# Reading a nanobody interface with a plant MATH domain

The target is the MATH domain of At3g58240, a MATH domain and coiled-coil domain-containing protein from Arabidopsis thaliana. The site consists mostly of loops, with hydrophobic side chains lying near charged ones. All structures and binding effects here come from computation, not experiment.

Target sequence: DNKFTWVIKNFCSVSPKPIYSDQFLIGGNKWHILAYSKKRDGHQFLCLDLELVDCEFLPSEWRKVVKVSFTVVNFFSKKLSRQIGLKHCFNKKERSKGGSLFHLSELTDKKSGFLVDGEVEIVAQI

Starting nanobody: DVQLVESGGGLVQAGGSLRLSCAASGFTLSNFLMYWGRQAPGKGREWVSGISRSGSITAYASSVKGRFTISRDNAKNTLYLQMNNLKPEDTALYYCAKPLGRTWLGDLYWGQGTQVTVSS

Folding the sequences together gives this model.
Amino acid sequence: DNKFTWVIKNFCSVSPKPIYSDQFLIGGNKWHILAYSKKRDGHQFLCLDLELVDCEFLPSEWRKVVKVSFTVVNFFSKKLSRQIGLKHCFNKKERSKGGSLFHLSELTDKKSGFLVDGEVEIVAQI
Amino acid sequence: DVQLVESGGGLVQAGGSLRLSCAASGFTLSNFLMYWGRQAPGKGREWVSGISRSGSITAYASSVKGRFTISRDNAKNTLYLQMNNLKPEDTALYYCAKPLGRTWLGDLYWGQGTQVTVSS
Repeated sequence: DNKFTWVIKNFCSVSPKPIYSDQFLIGGNKWHILAYSKKRDGHQFLCLDLELVDCEFLPSEWRKVVKVSFTVVNFFSKKLSRQIGLKHCFNKKERSKGGSLFHLSELTDKKSGFLVDGEVEIVAQI
Repeated sequence: DVQLVESGGGLVQAGGSLRLSCAASGFTLSNFLMYWGRQAPGKGREWVSGISRSGSITAYASSVKGRFTISRDNAKNTLYLQMNNLKPEDTALYYCAKPLGRTWLGDLYWGQGTQVTVSS
């Protein structure tokens, strides 16, 4: 109900240019997820953002405090999955919020369990 | 109709070995990641091991790593769990499981289980 699952097929990696999930409706608002990389201290990190879509159709004073958790699913175990939570007051000026989750090298390691059969699975729960 | 039938359990002395089998029917095993789980008396069900569709990637709970080996024979539609150096705390009902969706996130279809009892 308050959960959106994004399966990225044929995954190789992510770049600073984001890739976008399909749009989804939760809590009466339309969203999508952005996935991209960010370099920090010589390491590439997976970053995930929640972004408000079609905000021009919302009242000018619209705002909403949203708690979102992102999980990058380990295909074999919940305990091995990686999760980040954030809280943000979305409005028409601040439509996107996210964070760095973990090293991209860990995500793409074939034995880690995050990239299996060319697929990565990300769950957003609002 | 999907069925998972576990076998190969029994009574074994500590330090011994058992090989569990899970015969799958009603679906093509090679299309799914597969899991083993176990349930000790008075405890909840816990994840033991998982294996990718091809068998090339495996994962284990820390309590069994180095002692248990999951494998699959997709041509025989069968999943296996080799259990070595068994300990009394491994005593449990062992189940194989098929995801209804892509992963453990959704519901799992569980077999009826096979009992493993490890005596000291």

Numbering runs sequentially along each chain, not by an antibody scheme. CDR1, CDR2 and CDR3 are the binder's variable loops.

At the start, binder L33, Y35, W47, I57, A59 and W104 gather around target F76. Binder R53 forms a salt bridge with target D117, and binder R102 pairs with target E119 and E121. Each candidate is made from and compared with the baseline, the best design so far.

## 1. Position 104

What happens with W to F at position 104, in the binder's CDR3?

Result: A large predicted loss, and the baseline stays. The tryptophan lies against target V73, F76, S77 and K78 and hydrogen-bonds to the N74 backbone. Phenylalanine is smaller and lacks the ring NH, which may explain why no reliable pose emerges in this background.

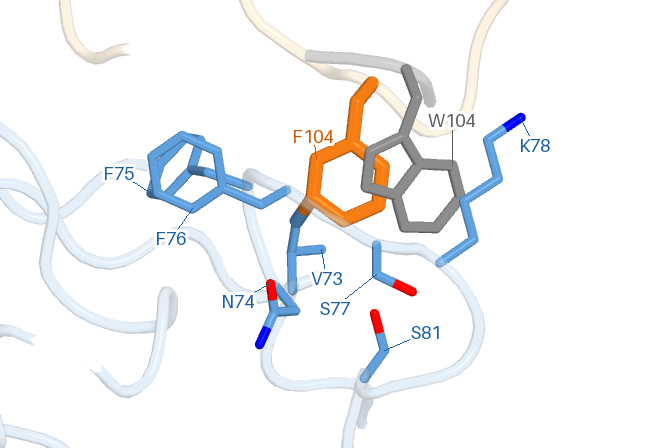
W to F at position 104, old side chain gray and new orange, with target V73, N74, F76 and K78 in blue. Only one of the repeated predictions is pictured each time, with dashes for its possible hydrogen bonds; the discussion ignores those that don't recur across predictions.

## 2. Positions 50 and 104

What if W to F at position 104 comes with G to K at position 50, in CDR2?

Result: Predicted affinity is about unchanged, and neither swap is kept. Where glycine only grazes target F76, lysine reaches F75 and F76 and hydrogen-bonds to the F75 backbone. The binder shifts, putting its F104 against target V73, V116 and E121. Lysine appears to offset the tryptophan's removal by supporting another pose.

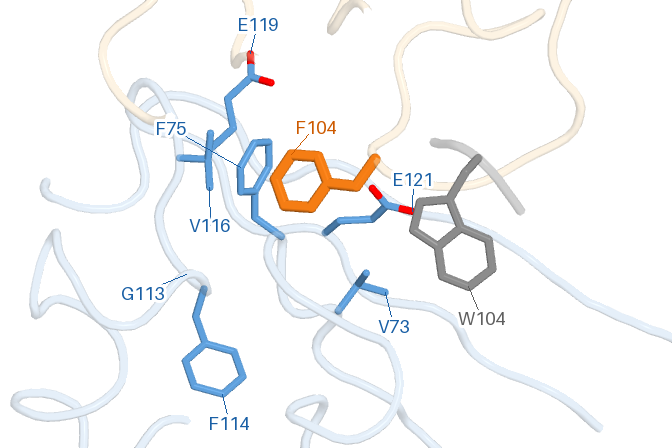
W to F at position 104 near target V73, V116 and E121, with the old binder overlaid on the new pose.

## 3. Positions 33 and 103

How do L to F at position 33, in CDR1, and T to N at position 103, in CDR3, fare?

Result: The pair is predicted to be tolerated, without displacing the baseline. Phenylalanine adds target V116 to leucine's contacts with F75 and F76. Asparagine stays against target F75 and adds a hydrogen bond to E121. Extra contacts need not improve a design.

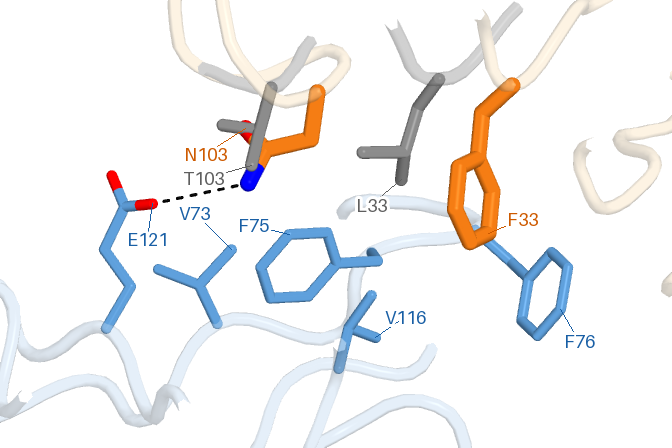
L to F at position 33 and T to N at position 103, beside target F75, F76, V116 and E121.

## 4. Positions 33 and 53

What follows from L to I at position 33 with R to Y at position 53, in CDR2?

Result: Predicted affinity is lower, so both are dropped. The candidate has no dependable pose. Tyrosine cannot reproduce arginine's salt bridge to target D117, a plausible cost, though isoleucine may also fit target F75 and F76 less well than leucine.

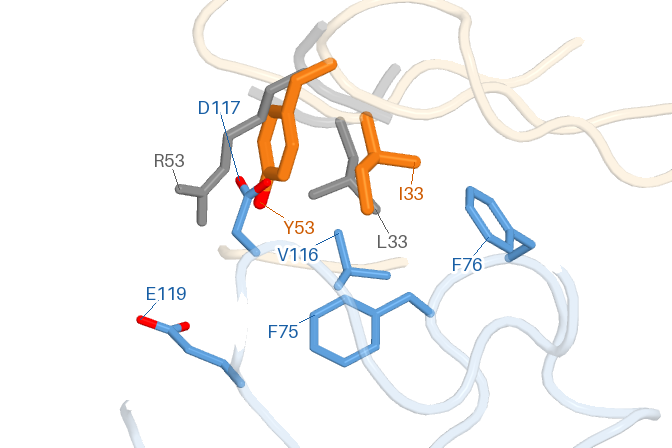
L to I at position 33 and R to Y at position 53, beside target F75, F76 and D117.

## 5. Positions 32 and 102

What about F to Y at position 32, in CDR1, with R to K at position 102, in CDR3?

Result: The pair is predicted to be damaging and is discarded. Binder F32 has no stable target contact, while R102 touches target V7 and pairs with E119 and E121. Both swaps are conservative, yet the pose becomes uncertain, and neither can be singled out.

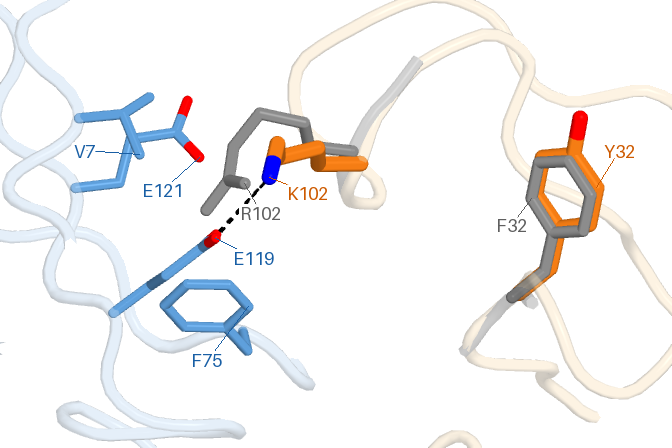
R to K at position 102 and F to Y at position 32, with target V7, F75, E119 and E121.

## 6. Position 58

What does T to A at position 58, in CDR2, do?

Result: A slight predicted gain, and A58 enters the baseline. Neither side chain touches the target consistently, so the contacts do not explain it.

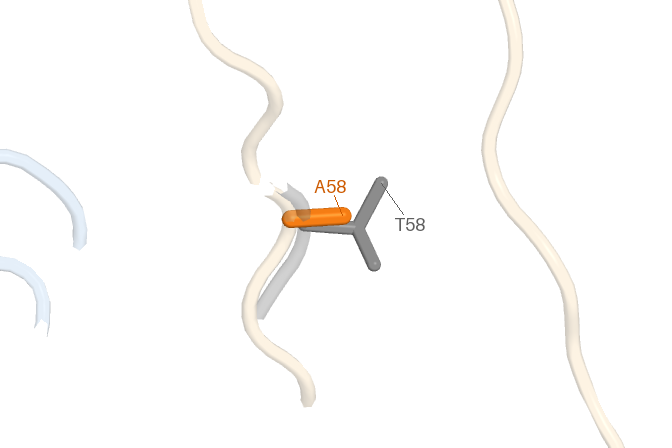
T to A at position 58, with no target residue near enough to draw.

## 7. Positions 50 and 105

How does the binder take G to I at position 50 with L to S at position 105, in CDR3?

Result: Predicted affinity is far lower, and the baseline stands. The original glycine skims target F76, and the leucine skims V73, E121 and V123. No convincing pose remains. Branched isoleucine might crowd the interface, or serine might remove useful hydrophobic bulk.

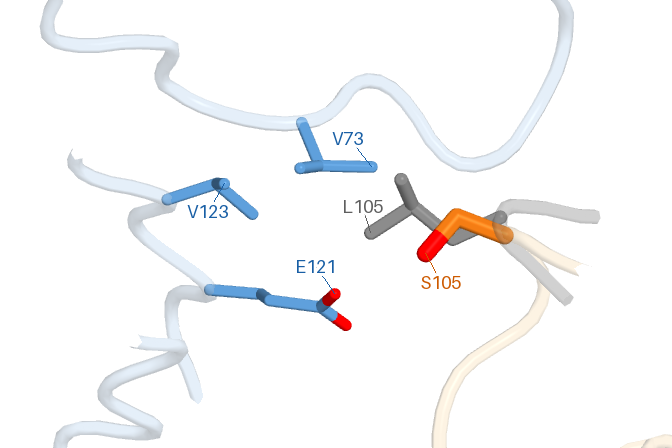
L to S at position 105, near target V73, E121 and V123.

## 8. Positions 102 and 104

What comes of R to D at position 102 with W to R at position 104?

Result: The pair is predicted to be severely damaging and is dropped. Aspartate brings negative charge where arginine pairs with target E119 and E121, and the new arginine replaces an aromatic ring beside target V73 and F76. Either mismatch could matter, but the pose is too uncertain to tell.

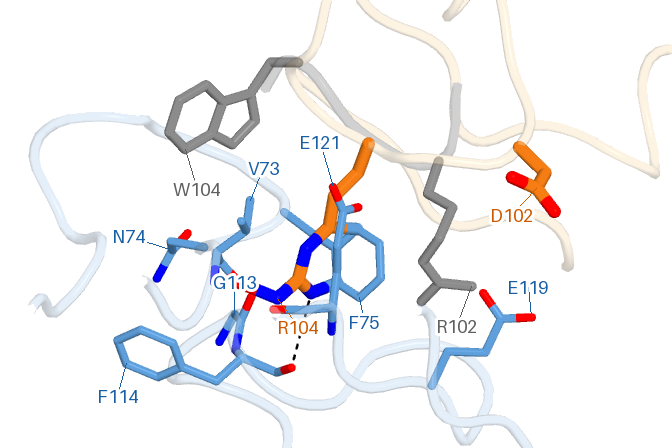
W to R at position 104 and R to D at position 102 near target V73, E119 and E121, with the old binder overlaid on the new pose.

## 9. Position 105

Where does L to H at position 105 lead?

Result: A large predicted loss, so leucine stays. Its light contacts with target V73, E121 and V123 hardly explain so big an effect. The candidate cannot be placed reliably; perhaps polar histidine suits these valines poorly.

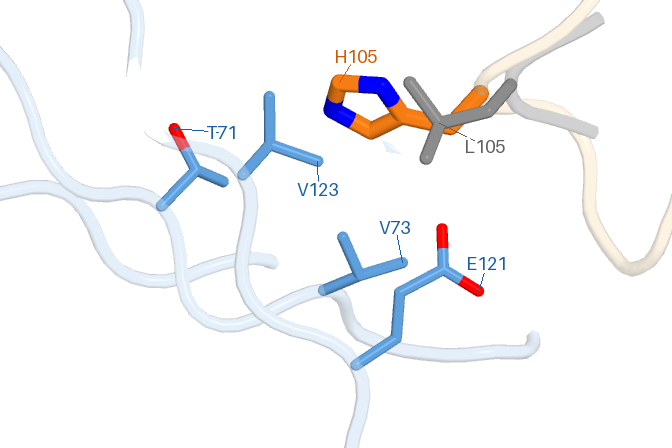
L to H at position 105, near target T71, V73, E121 and V123.

## 10. Positions 57 and 105

What about I to Q at position 57, in CDR2, with L to W at position 105?

Result: The pair is predicted to be advantageous and joins the baseline. Glutamine keeps isoleucine's contact with target F76, adds V116, and hydrogen-bonds to the backbone of K110, L115 and D117, which a hydrocarbon side chain cannot do. Tryptophan spreads over target T71, V73 and S81. Either swap, or both, could be responsible.

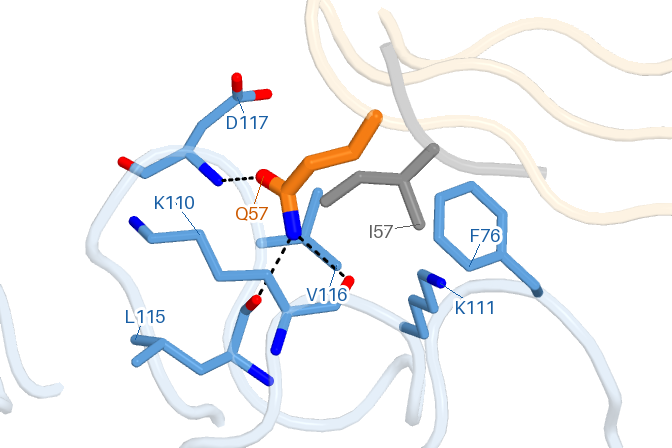
I to Q at position 57, among target F76, K110, L115, V116 and D117.

## 11. Position 104

How does W to F at position 104 fare on this baseline?

Result: It is predicted to be tolerated, but is not adopted. Phenylalanine rests on target F75 and F76, giving up the hydrogen bond to the N74 backbone. Binder W105 takes over that bond, which may explain the contrast with candidate 1.

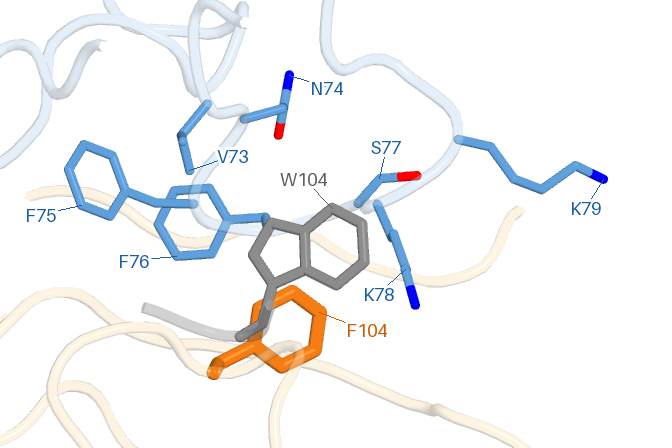
W to F at position 104, beside target N74, F75, F76 and K78.

## 12. Positions 50 and 104

What do G to K at position 50 and W to F at position 104 do together here?

Result: Predicted affinity is higher, and both enter the baseline. Lysine hydrogen-bonds to the target F75 backbone, and the pose shifts. Binder F104 settles among target V73, F75, V116 and E121, its backbone bonding to E121. Binder S54 and S56 gain hydrogen bonds to target D117, while binder Y35 and W47 lose theirs to the target backbone. Comparison with candidate 11 credits lysine, at least alongside F104.

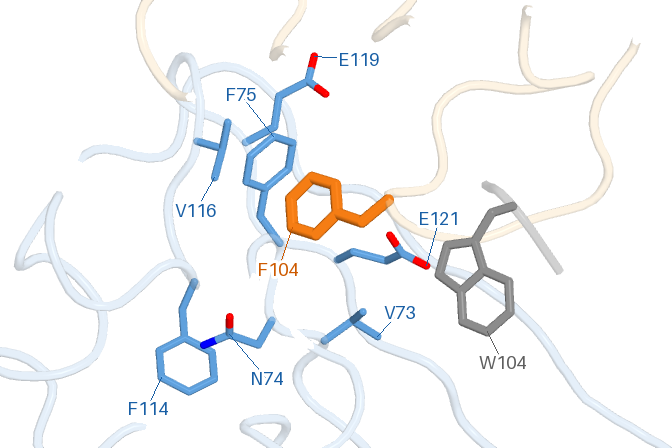
W to F at position 104 near target V73, F75, V116 and E121, with the old binder overlaid on the new pose.

## 13. Position 33

What is the effect of L to Y at position 33?

Result: There is little predicted change, and the baseline stays. Leucine has no lasting contact in this pose, whereas tyrosine meets target F75 and hydrogen-bonds to E119. The cost of taking polar groups out of water may cancel the benefit.

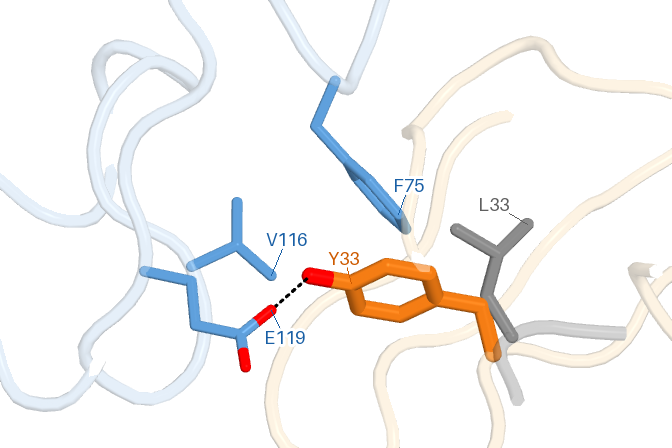
L to Y at position 33, beside target F75, V116 and E119.

## 14. Position 57

What happens with Q to N at position 57?

Result: Predicted affinity holds about level, and glutamine remains. The shorter amide still reaches target V116 and the K110 backbone, and also touches F75, so it seems to do much the same job.

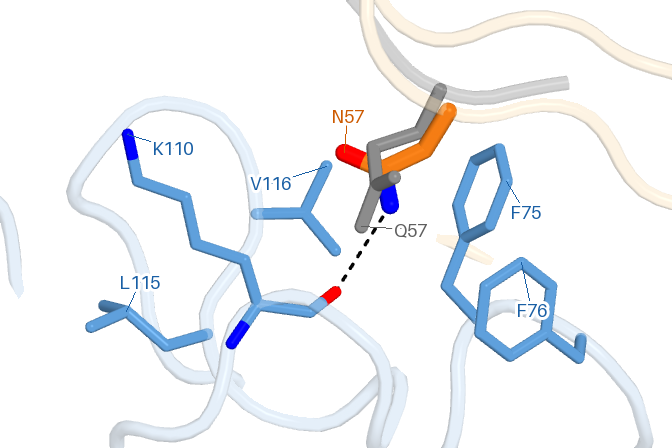
Q to N at position 57, beside target F75, K110 and V116.

## 15. Positions 102 and 104

How do R to G at position 102 and F to L at position 104 fare?

Result: They are predicted to be tolerated, but are not carried forward. Glycine gives up the salt bridge to target E119 but also removes a positive charge near target K9, possibly an even trade. Leucine preserves most of phenylalanine's contacts, and binder R53 gains a salt bridge to target D117.

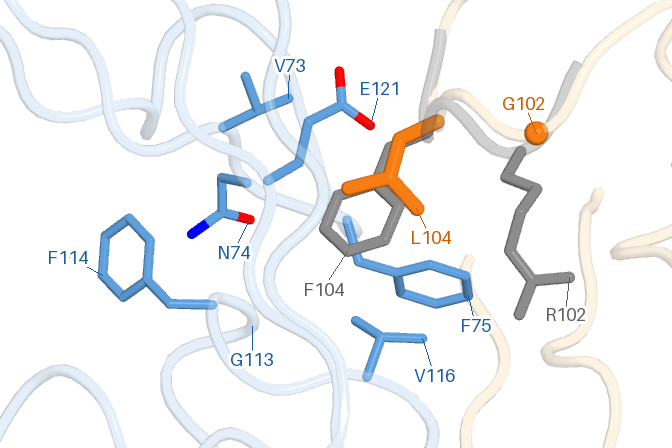
F to L at position 104 and R to G at position 102, near target V73, F75, V116 and E121.

## 16. Positions 33 and 56

What if L to Y at position 33 comes with S to D at position 56, in CDR2?

Result: A predicted gain, and both join the baseline. Tyrosine again meets target F75 and E119. Aspartate trades serine's hydrogen bond to target D117 for a salt bridge to K110. It sits near the like charge of D117, but binder R53 now pairs with that residue, perhaps easing the repulsion. Since tyrosine alone changes little, aspartate appears to tip the balance, possibly with tyrosine's help.

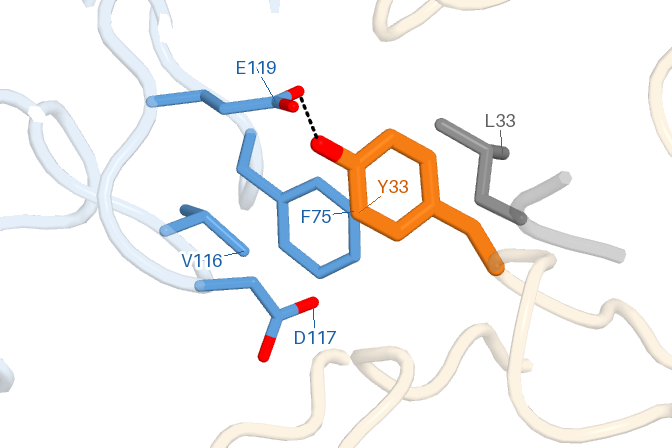
L to Y at position 33, near target F75, V116, D117 and E119.

## 17. Positions 50 and 104

What follows from K to A at position 50 with F to V at position 104?

Result: Predicted affinity is lower, so the baseline holds. Alanine touches target F75 but loses lysine's hydrogen bond. Valine keeps the backbone bond to target E121 without lying against V116 or E121. Binder D56 also loses its salt bridge. Shorter reach at either position may be the cause.

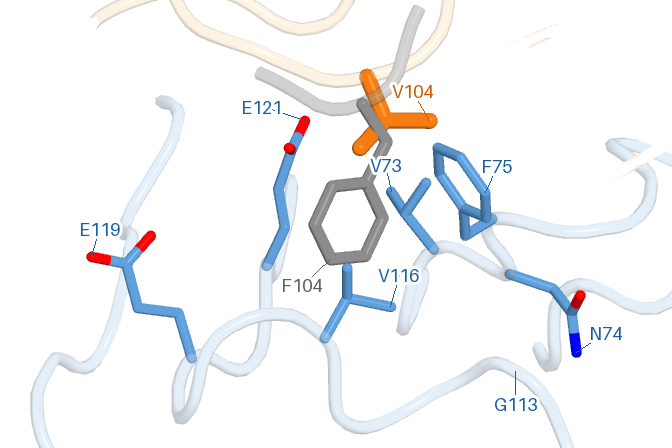
F to V at position 104, near target V73, F75, V116 and E121.

## 18. Position 54

What does S to N at position 54, in CDR2, do?

Result: The swap is predicted to be neutral, and serine stays. Serine hydrogen-bonds to target D117 through both side chain and backbone, whereas asparagine only brushes K110 and D117. The contacts do not explain why this costs so little.

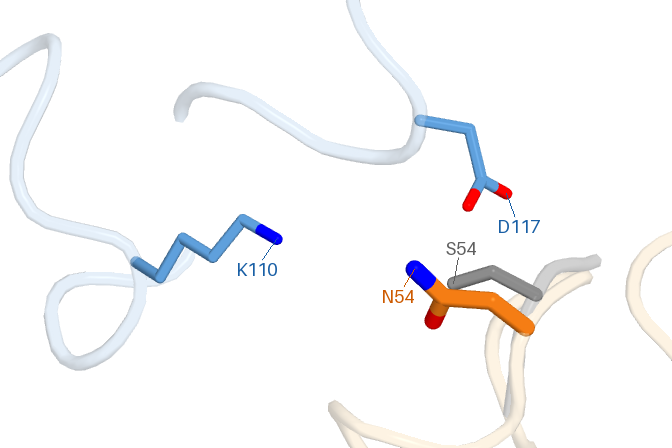
S to N at position 54, beside target K110 and D117.

## What the predictions favor

The best design overall: DVQLVESGGGLVQAGGSLRLSCAASGFTLSNFYMYWGRQAPGKGREWVSKISRSGDQAAYASSVKGRFTISRDNAKNTLYLQMNNLKPEDTALYYCAKPLGRTFWGDLYWGQGTQVTVSS

It carries Y33, K50, D56, Q57, A58, F104 and W105 as changes from the start. Its predicted affinity is far higher, and its interface is modelled with confidence.

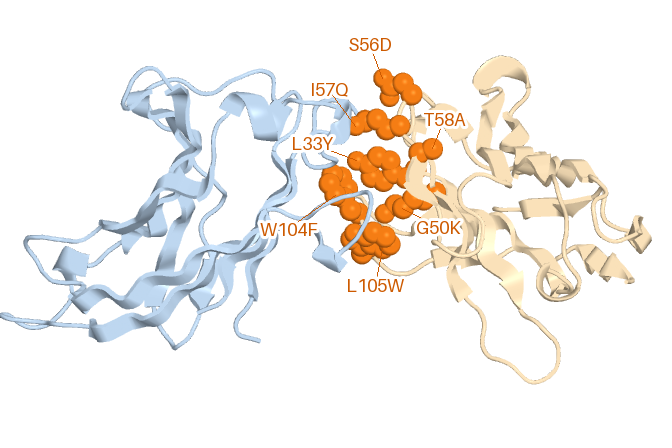
The whole final complex, target pale blue and binder pale orange, with side chains that differ from the start as orange spheres.

The predictions favor hydrophobic cover for the target's V73 to K78 stretch and V116, supplied by binder W105 and F104. Leucine can serve at 104, at least alongside G102. The preference for F104 depends on context: it comes with binder K50, a long hydrogen-bond donor that reaches the target F75 backbone.

Around that patch, they favor polar partners: an amide at binder 57 for the target K110 backbone, an acid at 56 for that lysine's charge, and R53 for target D117 and E119. Binder Y33 spans target F75 and E119, though it offers no predicted gain alone.

They disfavor histidine at binder 105, and F104 without K50 or the Q57 and W105 pair. Less certainly, because these swaps come in pairs, they argue against serine at 105, tyrosine at 53, an acid at 102 with a base at 104, and shrinking 50 and 104 together.